Student: The target is a TerY-C metal binding domain-containing protein from Bacillota, and the binder is a nanobody of 115 residues.

Target sequence: MAGCRICKQEMLTAQGCAIGTVHINGKVYPRIKAGDARDFNPSMEEGERCGDCGAMKGFFHHFGCDIERCPVCGMQMISCDCEDVYYEGIGEE

Starting design: QLQLVESGGGLVQAGGSMRLSCAASRNIEDYTLGWHRQAPGKQRELVAKIILHYTRYADSVKGRFTISRDNTKNTVYLQMNSLKVEDTAVYYCAAIPTTRAPKYWGQGTQVTVSS

Folding the sequences together gives this model.
């Protein structure tokens, strides 16, 4: 099935993407988690997985997810107008 | 390191069409690819970008320009239809990897639209 392009985990079994930060126009921001108030679907229930990327509520969406929102402009993360967007590699520990 | 080379620019009459190409020196599947332009005396502006199957366009070109790519040829295209004199600019191909910082630029290709 699908591996996440940036964290390389199998999307159906991982809790969420291991990469939790995104660079936008020279600044670093935390990515918006599945089910967050700012996410496209803030009414996800506990234990629910995102219907697009498979991330569990409370965890980061995988790269390319249709549902993830941009922490800067609030539009769809993958296609928004913000410039110089990239994701940091494996960022923790 | 990624090298980008634009081609296809030149002189065209208003109302005409032109296709720009940007050849990359390696696989571009995991890059955000884009076209920017800079007219004399103006700031460089984003014209179009493509990442995976998603595309985004500047309002001034929506409906007239189409970005596309062919990953098997490591090439990104900009199809420009219904060209206007205001589209005259140097057009630059740009690429940014999804997981790291340096943005790569081509050398630019001149597009001149005459009335």
């Amino acid at each position: 099935m699908a591996g996440c392009r940036i964290c390389k985990q199998e999307m159906l079994t991982a809790q969420g993407c291991a990469i939790g930060t995104v660079h936008i126009n020279g600044k670093v921001y935390p990515r918006i988690k599945a089910g967050d108030a700012r996410d496209f679907n803030p009414s996800m229930e506990e234990g629910e997985r995102c219907g697009d990327c498979g991330a569990m509520k409370g965890f980061f969406h995988h790269f390319g997810c249709d549902i993830e929102r941009c922490p800067v402009c609030g539009m769809q993360m993958i296609s928004c107008d913000c410039e110089d967007v990239y994701y940091e590699g494996i960022g923790e520990e | 390191q990624l090298q980008l080379v634009e081609s296809g620019g030149g002189l065209v009459q208003a109302g005409g069409s032109m296709r720009l190409s940007c050849a990359a020196s390696r696989n571009i599947e995991d890059y955000t690819l884009g076209w920017h332009r800079q007219a004399p005396g103006k700031q460089r502006e984003l014209v179009a970008k493509i990442i995976l199957h998603y595309t985004r366009y500047a309002d001034s070109v929506k409906g007239r320009f189409t970005i596309s790519r062919d990953n098997t040829k490591n090439t990104v295209y900009l199809q420009m239809n219904s060209l206007k004199v205001e589209d005259t600019a140097v057009y630059y191909c740009a690429a940014i990897p999804t997981t790291r910082a340096p943005k790569y630029w081509g050398q630019g290709t001149q597009v001149t639209v005459s009335s």

How does this design sit on the target?

Tutor: The structures and every effect on binding come from computer prediction, with nothing measured. Numbering runs sequentially along each chain and follows no antibody scheme.

The nanobody meets several target loops and a short strand. In CDR1, Glu29 and Asp30 form salt bridges with the target's Arg5. In CDR2, Ile51 and Leu52 cover a hydrophobic patch at target Phe63 and Ile78, while Lys49, Tyr54 and Arg56 reach loop backbone and acidic side chains. In CDR3, Ile96, Thr98 and Ala101 lie along the target strand around Tyr86, Thr99 touches target Ile6, and Lys103 pairs with target Asp84.

Student: The first round changes the binder's Leu52 to Ile and Tyr54 to Val. What happens?

Tutor: Computed binding goes down, so the start remains the working design. Leu52 rests against target Arg5 and Phe63, while Tyr54 hydrogen-bonds to target Asp66 and lies on Ile78 and Ser79. Valine cannot make that hydrogen bond, but the variant has no reliable placement, and the effects of its substitutions cannot be separated.

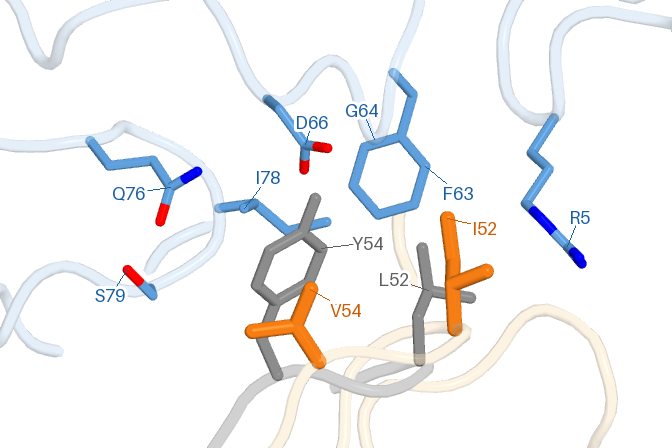
Leu52 to Ile and Tyr54 to Val, with old side chains gray, new ones orange, and target residues, including Phe63, Asp66 and Ile78, blue. Dashes in these pictures mark polar contacts in a single prediction; a bond that most other predictions lack is treated as absent in the text.

Student: What about Lys103 to Asn, in CDR3?

Tutor: That ranks worse. Lysine offers a positive charge to target Asp84, whereas asparagine is shorter and neutral. Losing the salt bridge is the likely cost, though the new contacts are uncertain.

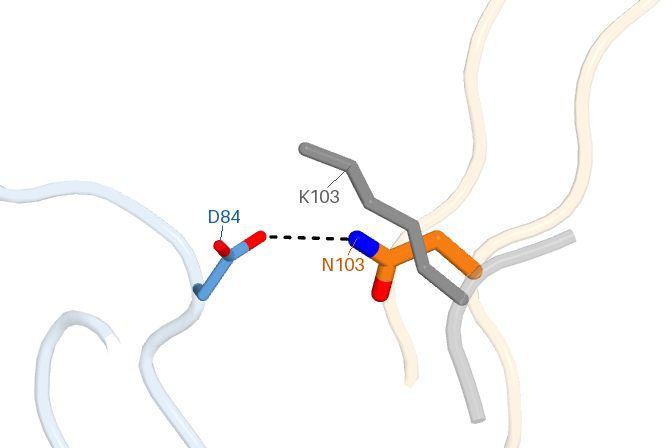
Lys103 to Asn, beside target Asp84.

Student: And Ile96 to Glu, in the same loop?

Tutor: It is a poorer predicted binder. Isoleucine sits against target Asp84 and Tyr86. No dependable pose emerges for glutamate, but its negative charge would plausibly be repelled by this acidic stretch of the target.

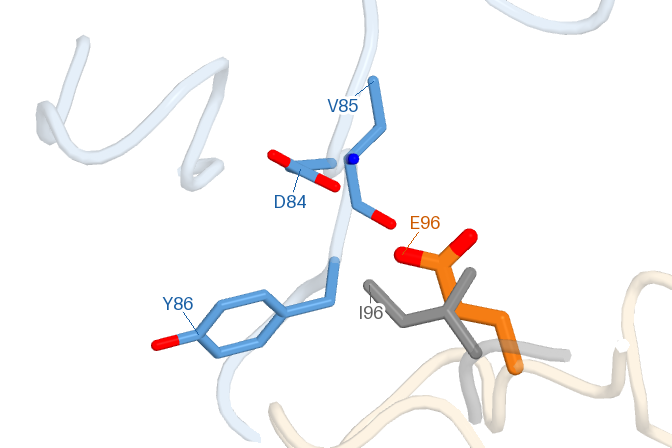
Ile96 to Glu, with target Asp84, Val85 and Tyr86.

Student: How does Lys103 to Asp fare?

Tutor: The modelled interaction gets weaker. The positive partner of target Asp84 becomes a like charge. The resulting arrangement is unclear, but both replacements here suggest that the salt bridge matters.

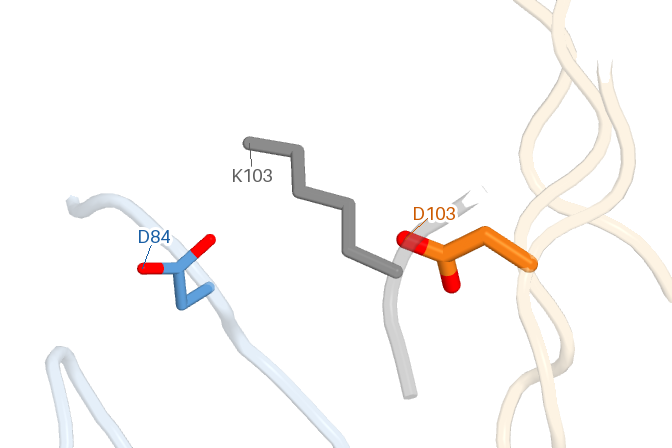
Lys103 to Asp, beside target Asp84.

Student: Back in CDR2, what does Tyr54 to Leu do?

Tutor: It ranks worse. Leucine remains hydrophobic, but lacks the hydroxyl that reaches target Asp66 and the flat ring lying over Ile78 and Ser79. Either loss could matter, and the variant's pose is too uncertain to say which.

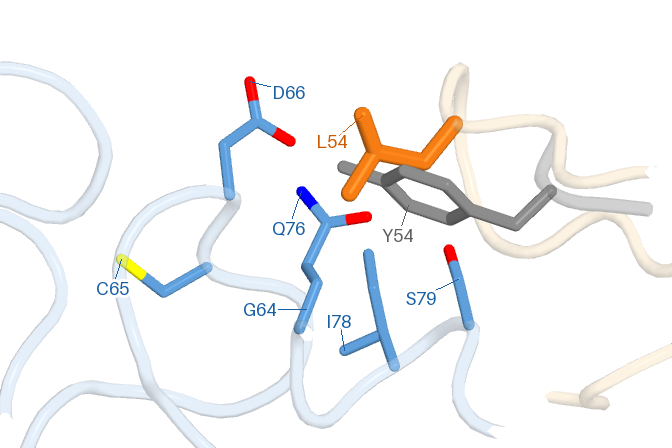
Tyr54 to Leu, near target Asp66, Ile78 and Ser79.

Student: Nearby, how about Ile51 to Trp?

Tutor: Computed binding goes down sharply. Isoleucine fits against target Phe63 and Ile78, and with tryptophan the nanobody has no convincing placement. My inference is that the large indole ring needs more room than this spot offers, however hydrophobic the surroundings.

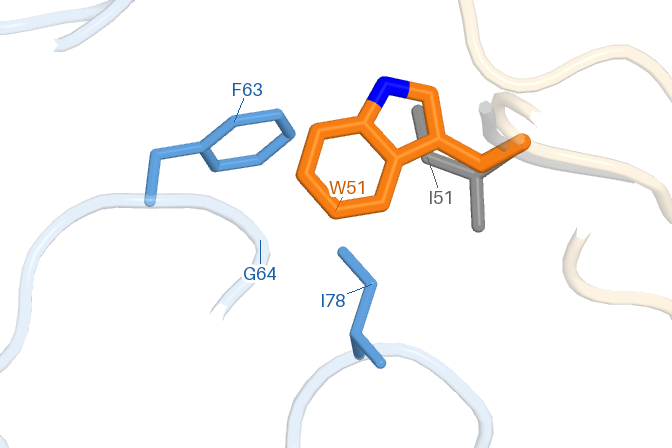
Ile51 to Trp, laid onto the earlier design's pose, near target Phe63 and Ile78.

Student: What comes of Ile96 to Gln?

Tutor: The modelled interaction gets stronger, and this becomes the working design. Where isoleucine touches target Asp84 and Tyr86, glutamine touches Asp84 and Val85, and the binder's Lys103 gains a salt bridge with target Glu83. Glutamine has nearly the shape of glutamate without the charge, so a long, neutral, polar side chain seems to suit this acidic edge.

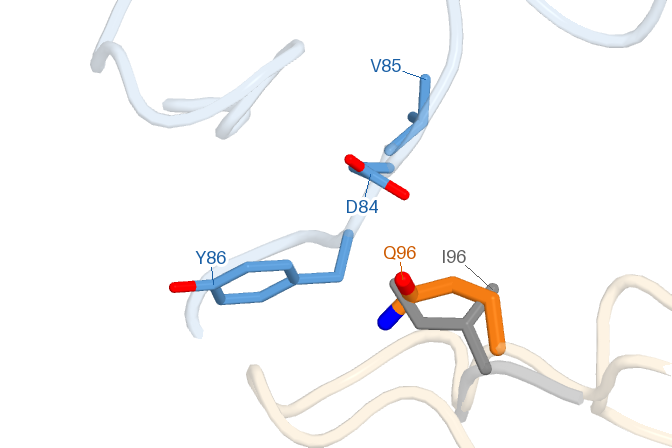
Ile96 to Gln, with target Asp84, Val85 and Tyr86.

Student: And changing that Gln96 to Thr?

Tutor: It ranks far worse, so glutamine stays. Threonine is also neutral and polar, but it is short and branches close to the backbone. It may be unable to meet target Asp84 and Val85 as glutamine does, although there is no trustworthy pose to confirm this.

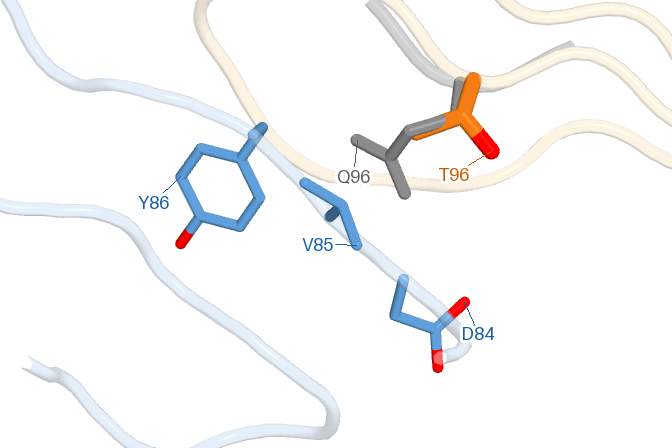
Gln96 to Thr, with target Asp84, Val85 and Tyr86.

Student: This round pairs Lys49 to Ala with Arg56 to Ser, both in CDR2. What is the result?

Tutor: A much poorer predicted binder. Lys49 hydrogen-bonds to the backbone of target Cys80 and Cys82, and Arg56 forms a salt bridge with target Asp81. Small, neutral replacements give up both reach and charge, probably loosening the hold on that loop. Their own contacts are unresolved, as is each one's share of the loss.

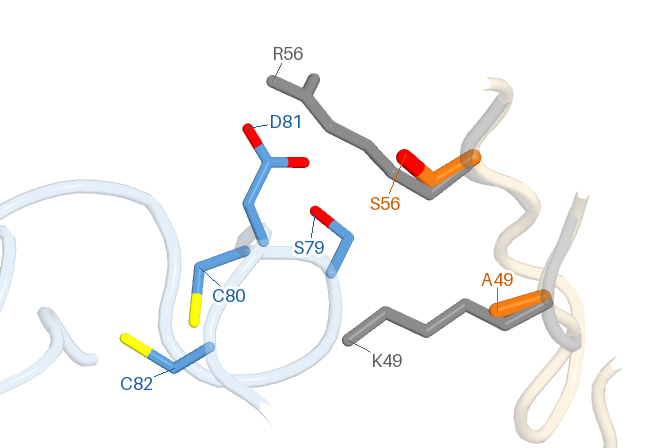
Lys49 to Ala and Arg56 to Ser, laid onto the earlier design's pose, by target Cys80, Asp81 and Cys82.

Student: What about Arg56 to Tyr alone?

Tutor: The modelled interaction gets much weaker. Tyrosine is large, but has no positive charge for target Asp81. The variant cannot be placed with confidence, yet the result suggests that bulk is no substitute for that pairing.

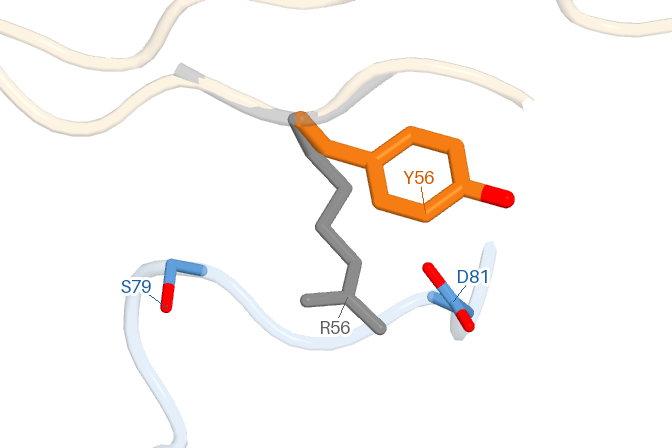
Arg56 to Tyr, laid onto the earlier design's pose, near target Ser79 and Asp81.

Student: In CDR3, how does Thr98 to Leu do?

Tutor: Computed binding goes up, and Leu98 joins Gln96 in the working design. Both threonine and leucine contact target Phe63 and make a backbone-to-backbone hydrogen bond with target Tyr87. Leucine probably offers the phenyl ring a better hydrophobic surface. The gain comes even though binder Glu29 and Arg100 lose salt bridges to target Arg5 and Glu92, respectively.

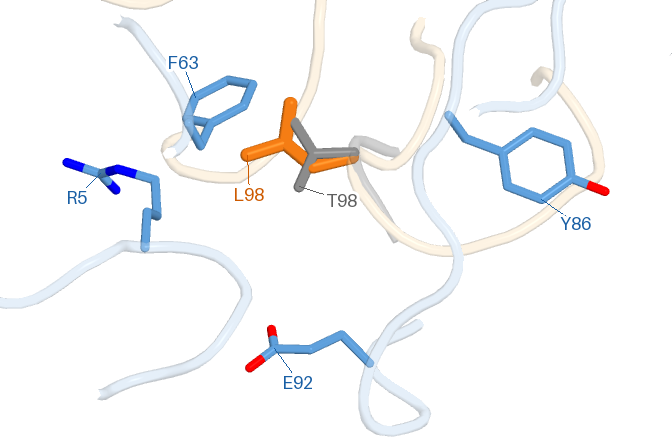
Thr98 to Leu, with target Arg5, Phe63, Tyr86 and Glu92.

Student: What happens with Arg56 to Phe?

Tutor: It ranks worse. Phenylalanine still lies against target Asp81, but the salt bridge is gone. As with tyrosine, an uncharged ring appears to be a poor partner for the carboxylate.

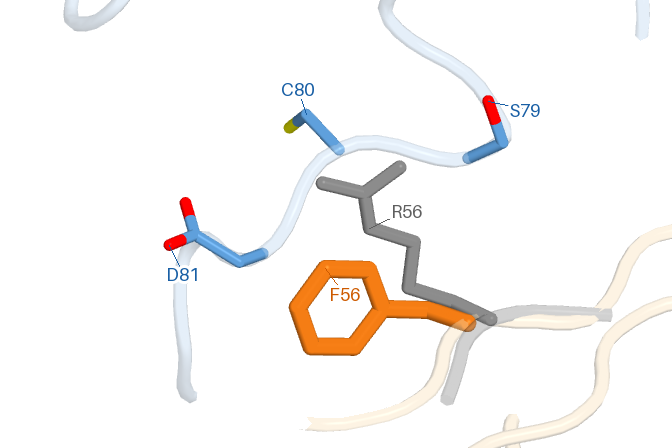
Arg56 to Phe, by target Ser79, Cys80 and Asp81.

Student: And Tyr31 to Asn together with Lys49 to Trp?

Tutor: Computed binding goes down a long way. Binder position 31, in CDR1, has no persistent target contact before or after. Trp49 leans on target Ser79 and lacks lysine's hydrogen bonds to the Cys80 and Cys82 backbone. That is the visible loss, but an indirect effect of Asn31 cannot be excluded.

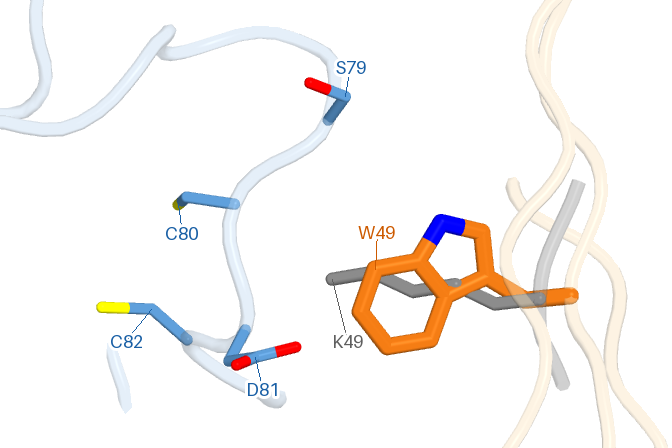
Lys49 to Trp, by target Ser79, Cys80 and Cys82.

Student: How about Arg26 to Asp with Leu98 to Phe?

Tutor: This is a better predicted binder, and both substitutions enter the working design. Phe98 keeps the contact with target Phe63 and the backbone bond to Tyr87, and ring against ring may be a better fit. Binder position 26, in CDR1, makes no lasting contact either way, but its charge reverses, so the credit belongs to the pair.

Elsewhere, binder Glu29 gains a backbone hydrogen bond with target Arg5, Leu52 reaches target Ile78, and Arg56 bonds to the backbone of target Ser79, while Ile51 loses touch with target Phe63.

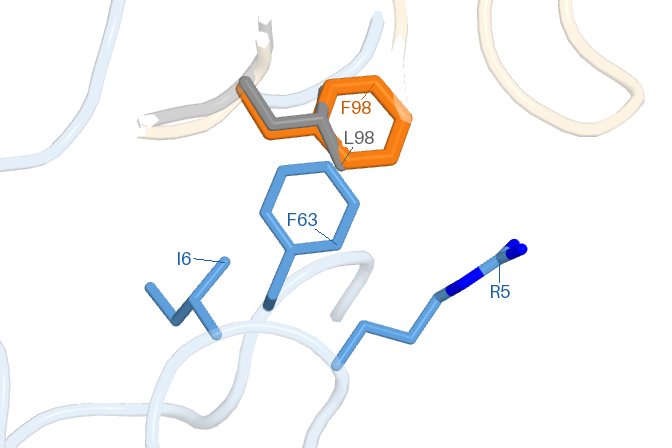
Leu98 to Phe, near target Arg5, Ile6 and Phe63.

Student: What does Leu52 to His do in CDR2?

Tutor: The modelled interaction gets weaker. Leucine spans target Arg5, Phe63 and Ile78, while histidine keeps only Phe63. Binder Ile51 regains target Phe63, but Glu29 loses its backbone bond with target Arg5. A polar, rigid ring seems to cover this patch less well than leucine.

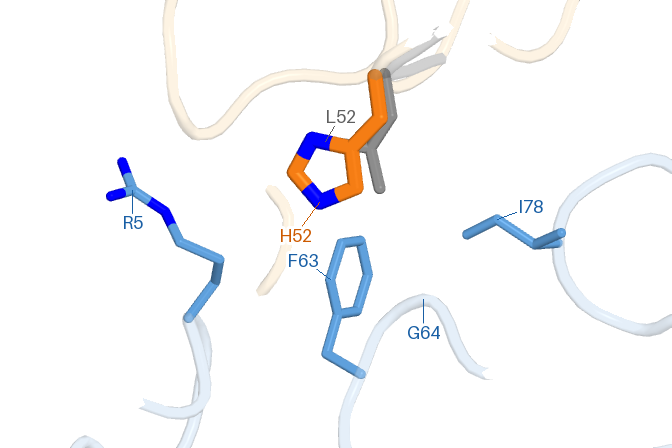
Leu52 to His, with target Arg5, Phe63 and Ile78.

Student: And Ala101 to Val, in CDR3?

Tutor: That ranks worse. Alanine's methyl group rests on target Tyr86, whereas valine keeps no consistent target contact. The branched side chain may be too large for the same position, so adding hydrophobic surface ends up costing contact.

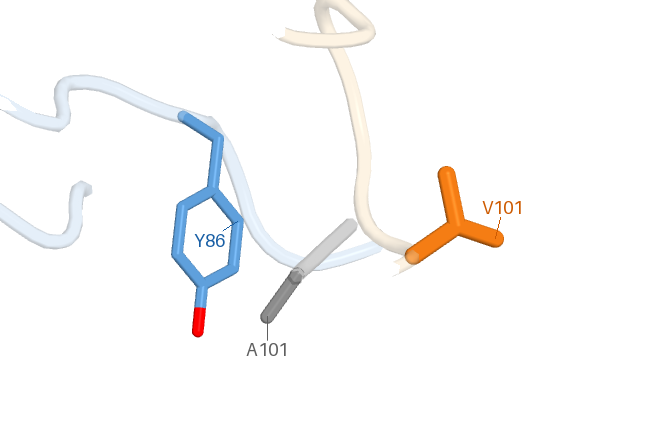
Ala101 to Val, beside target Tyr86.

Student: What follows from Lys49 to Tyr plus Arg56 to Thr?

Tutor: The variant is a far poorer predicted binder. Tyr49 touches target Ser79 and Cys80 and retains the hydrogen bond to the Cys80 backbone, but not to Cys82. Thr56 preserves the contacts with target Ser79 but loses the Asp81 salt bridge. Binder Leu52 also parts from target Arg5 and Ile78, and Tyr54 from target Ser79, though Ile51 regains target Phe63. Taken together, neutral hydrogen-bond donors seem unable to replace the charged pair.

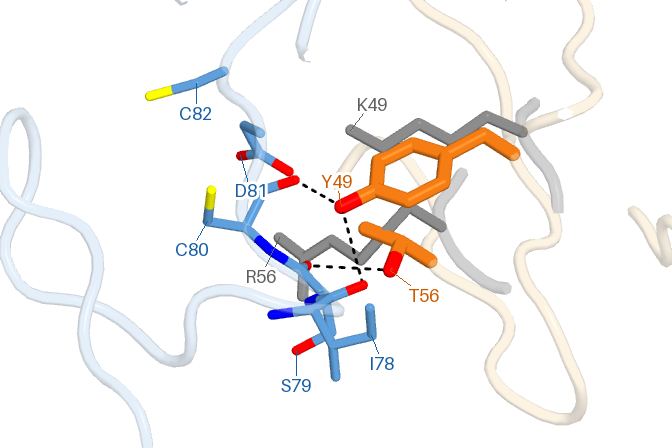
Lys49 to Tyr and Arg56 to Thr, along the target loop from Ile78 to Cys82.

Student: In CDR1, how does Glu29 to Asp compare?

Tutor: Computed binding is essentially unchanged, and the working design keeps glutamate. The backbone hydrogen bond with target Arg5 persists, and binder Ile51 picks up target Phe63. With that bond and the charge preserved, side-chain length appears to matter little.

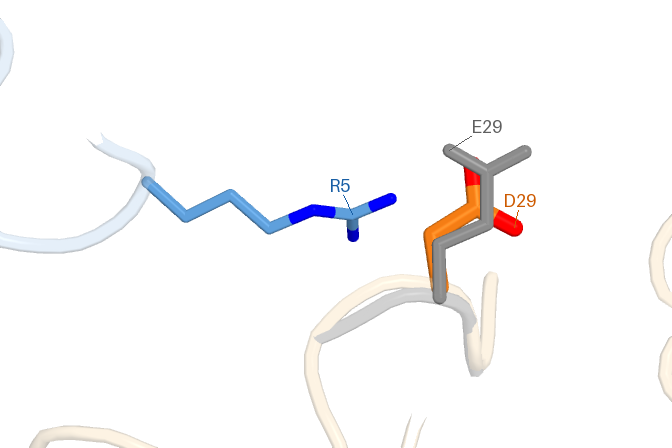
Glu29 to Asp, beside target Arg5.

Student: What about Ile51 to Val?

Tutor: It ranks about the same, so isoleucine stays. Valine also contacts target Ile78, although binder Leu52 loses that residue and Arg56 loses its contacts with target Ser79. The contacts do not explain why those losses cost so little. The position seems to tolerate a small trim much better than tryptophan's bulk.

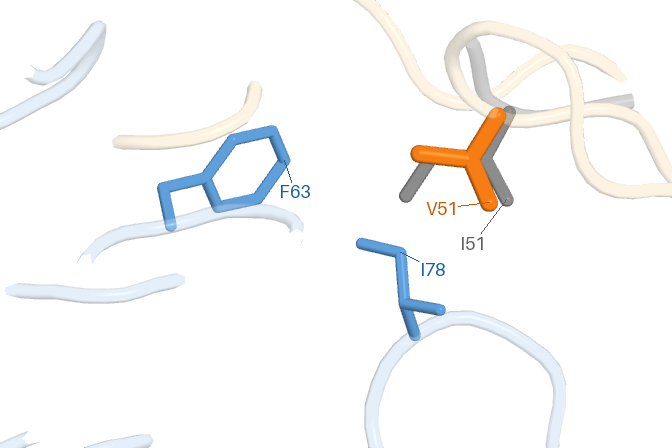
Ile51 to Val, near target Phe63 and Ile78.

Student: Which design is best overall?

Tutor: The one carrying Arg26 to Asp, Ile96 to Gln and Thr98 to Phe. It ranks far better than the start, and its interface is predicted with moderate confidence.

Final design: QLQLVESGGGLVQAGGSMRLSCAASDNIEDYTLGWHRQAPGKQRELVAKIILHYTRYADSVKGRFTISRDNTKNTVYLQMNSLKVEDTAVYYCAAQPFTRAPKYWGQGTQVTVSS

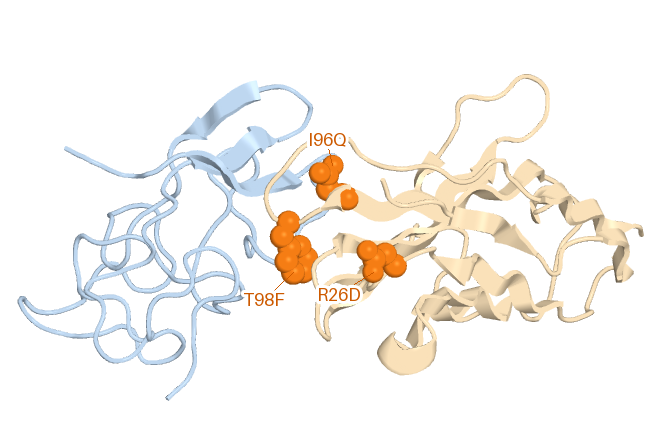
The whole final complex, with the target pale blue, the binder pale orange, and side chains that differ from the start as orange spheres.

Student: So what does this target want from a binder?

Tutor: The predictions favor long, positive side chains facing its acidic loop: Lys49 for the backbone of target Cys80 and Cys82, Arg56 for target Asp81, and Lys103 for target Asp84. Beside them, binder position 96 does best with neutral glutamine.

Around target Phe63 and Ile78, they favor hydrophobic side chains sized to fit: isoleucine or valine at binder position 51, leucine at 52, and leucine or phenylalanine at 98, with phenylalanine assessed only alongside Asp26. Binder Tyr54 adds a ring and a hydrogen bond to target Asp66, and small Ala101 suits target Tyr86. Near target Arg5, either acid serves at binder position 29, while Asp30 supplies the salt bridge.

They argue against removing the positive charges facing the acidic loop, placing glutamate or threonine at 96, replacing Tyr54 with an aliphatic residue, putting histidine at 52, or adding bulk at 51 or 101.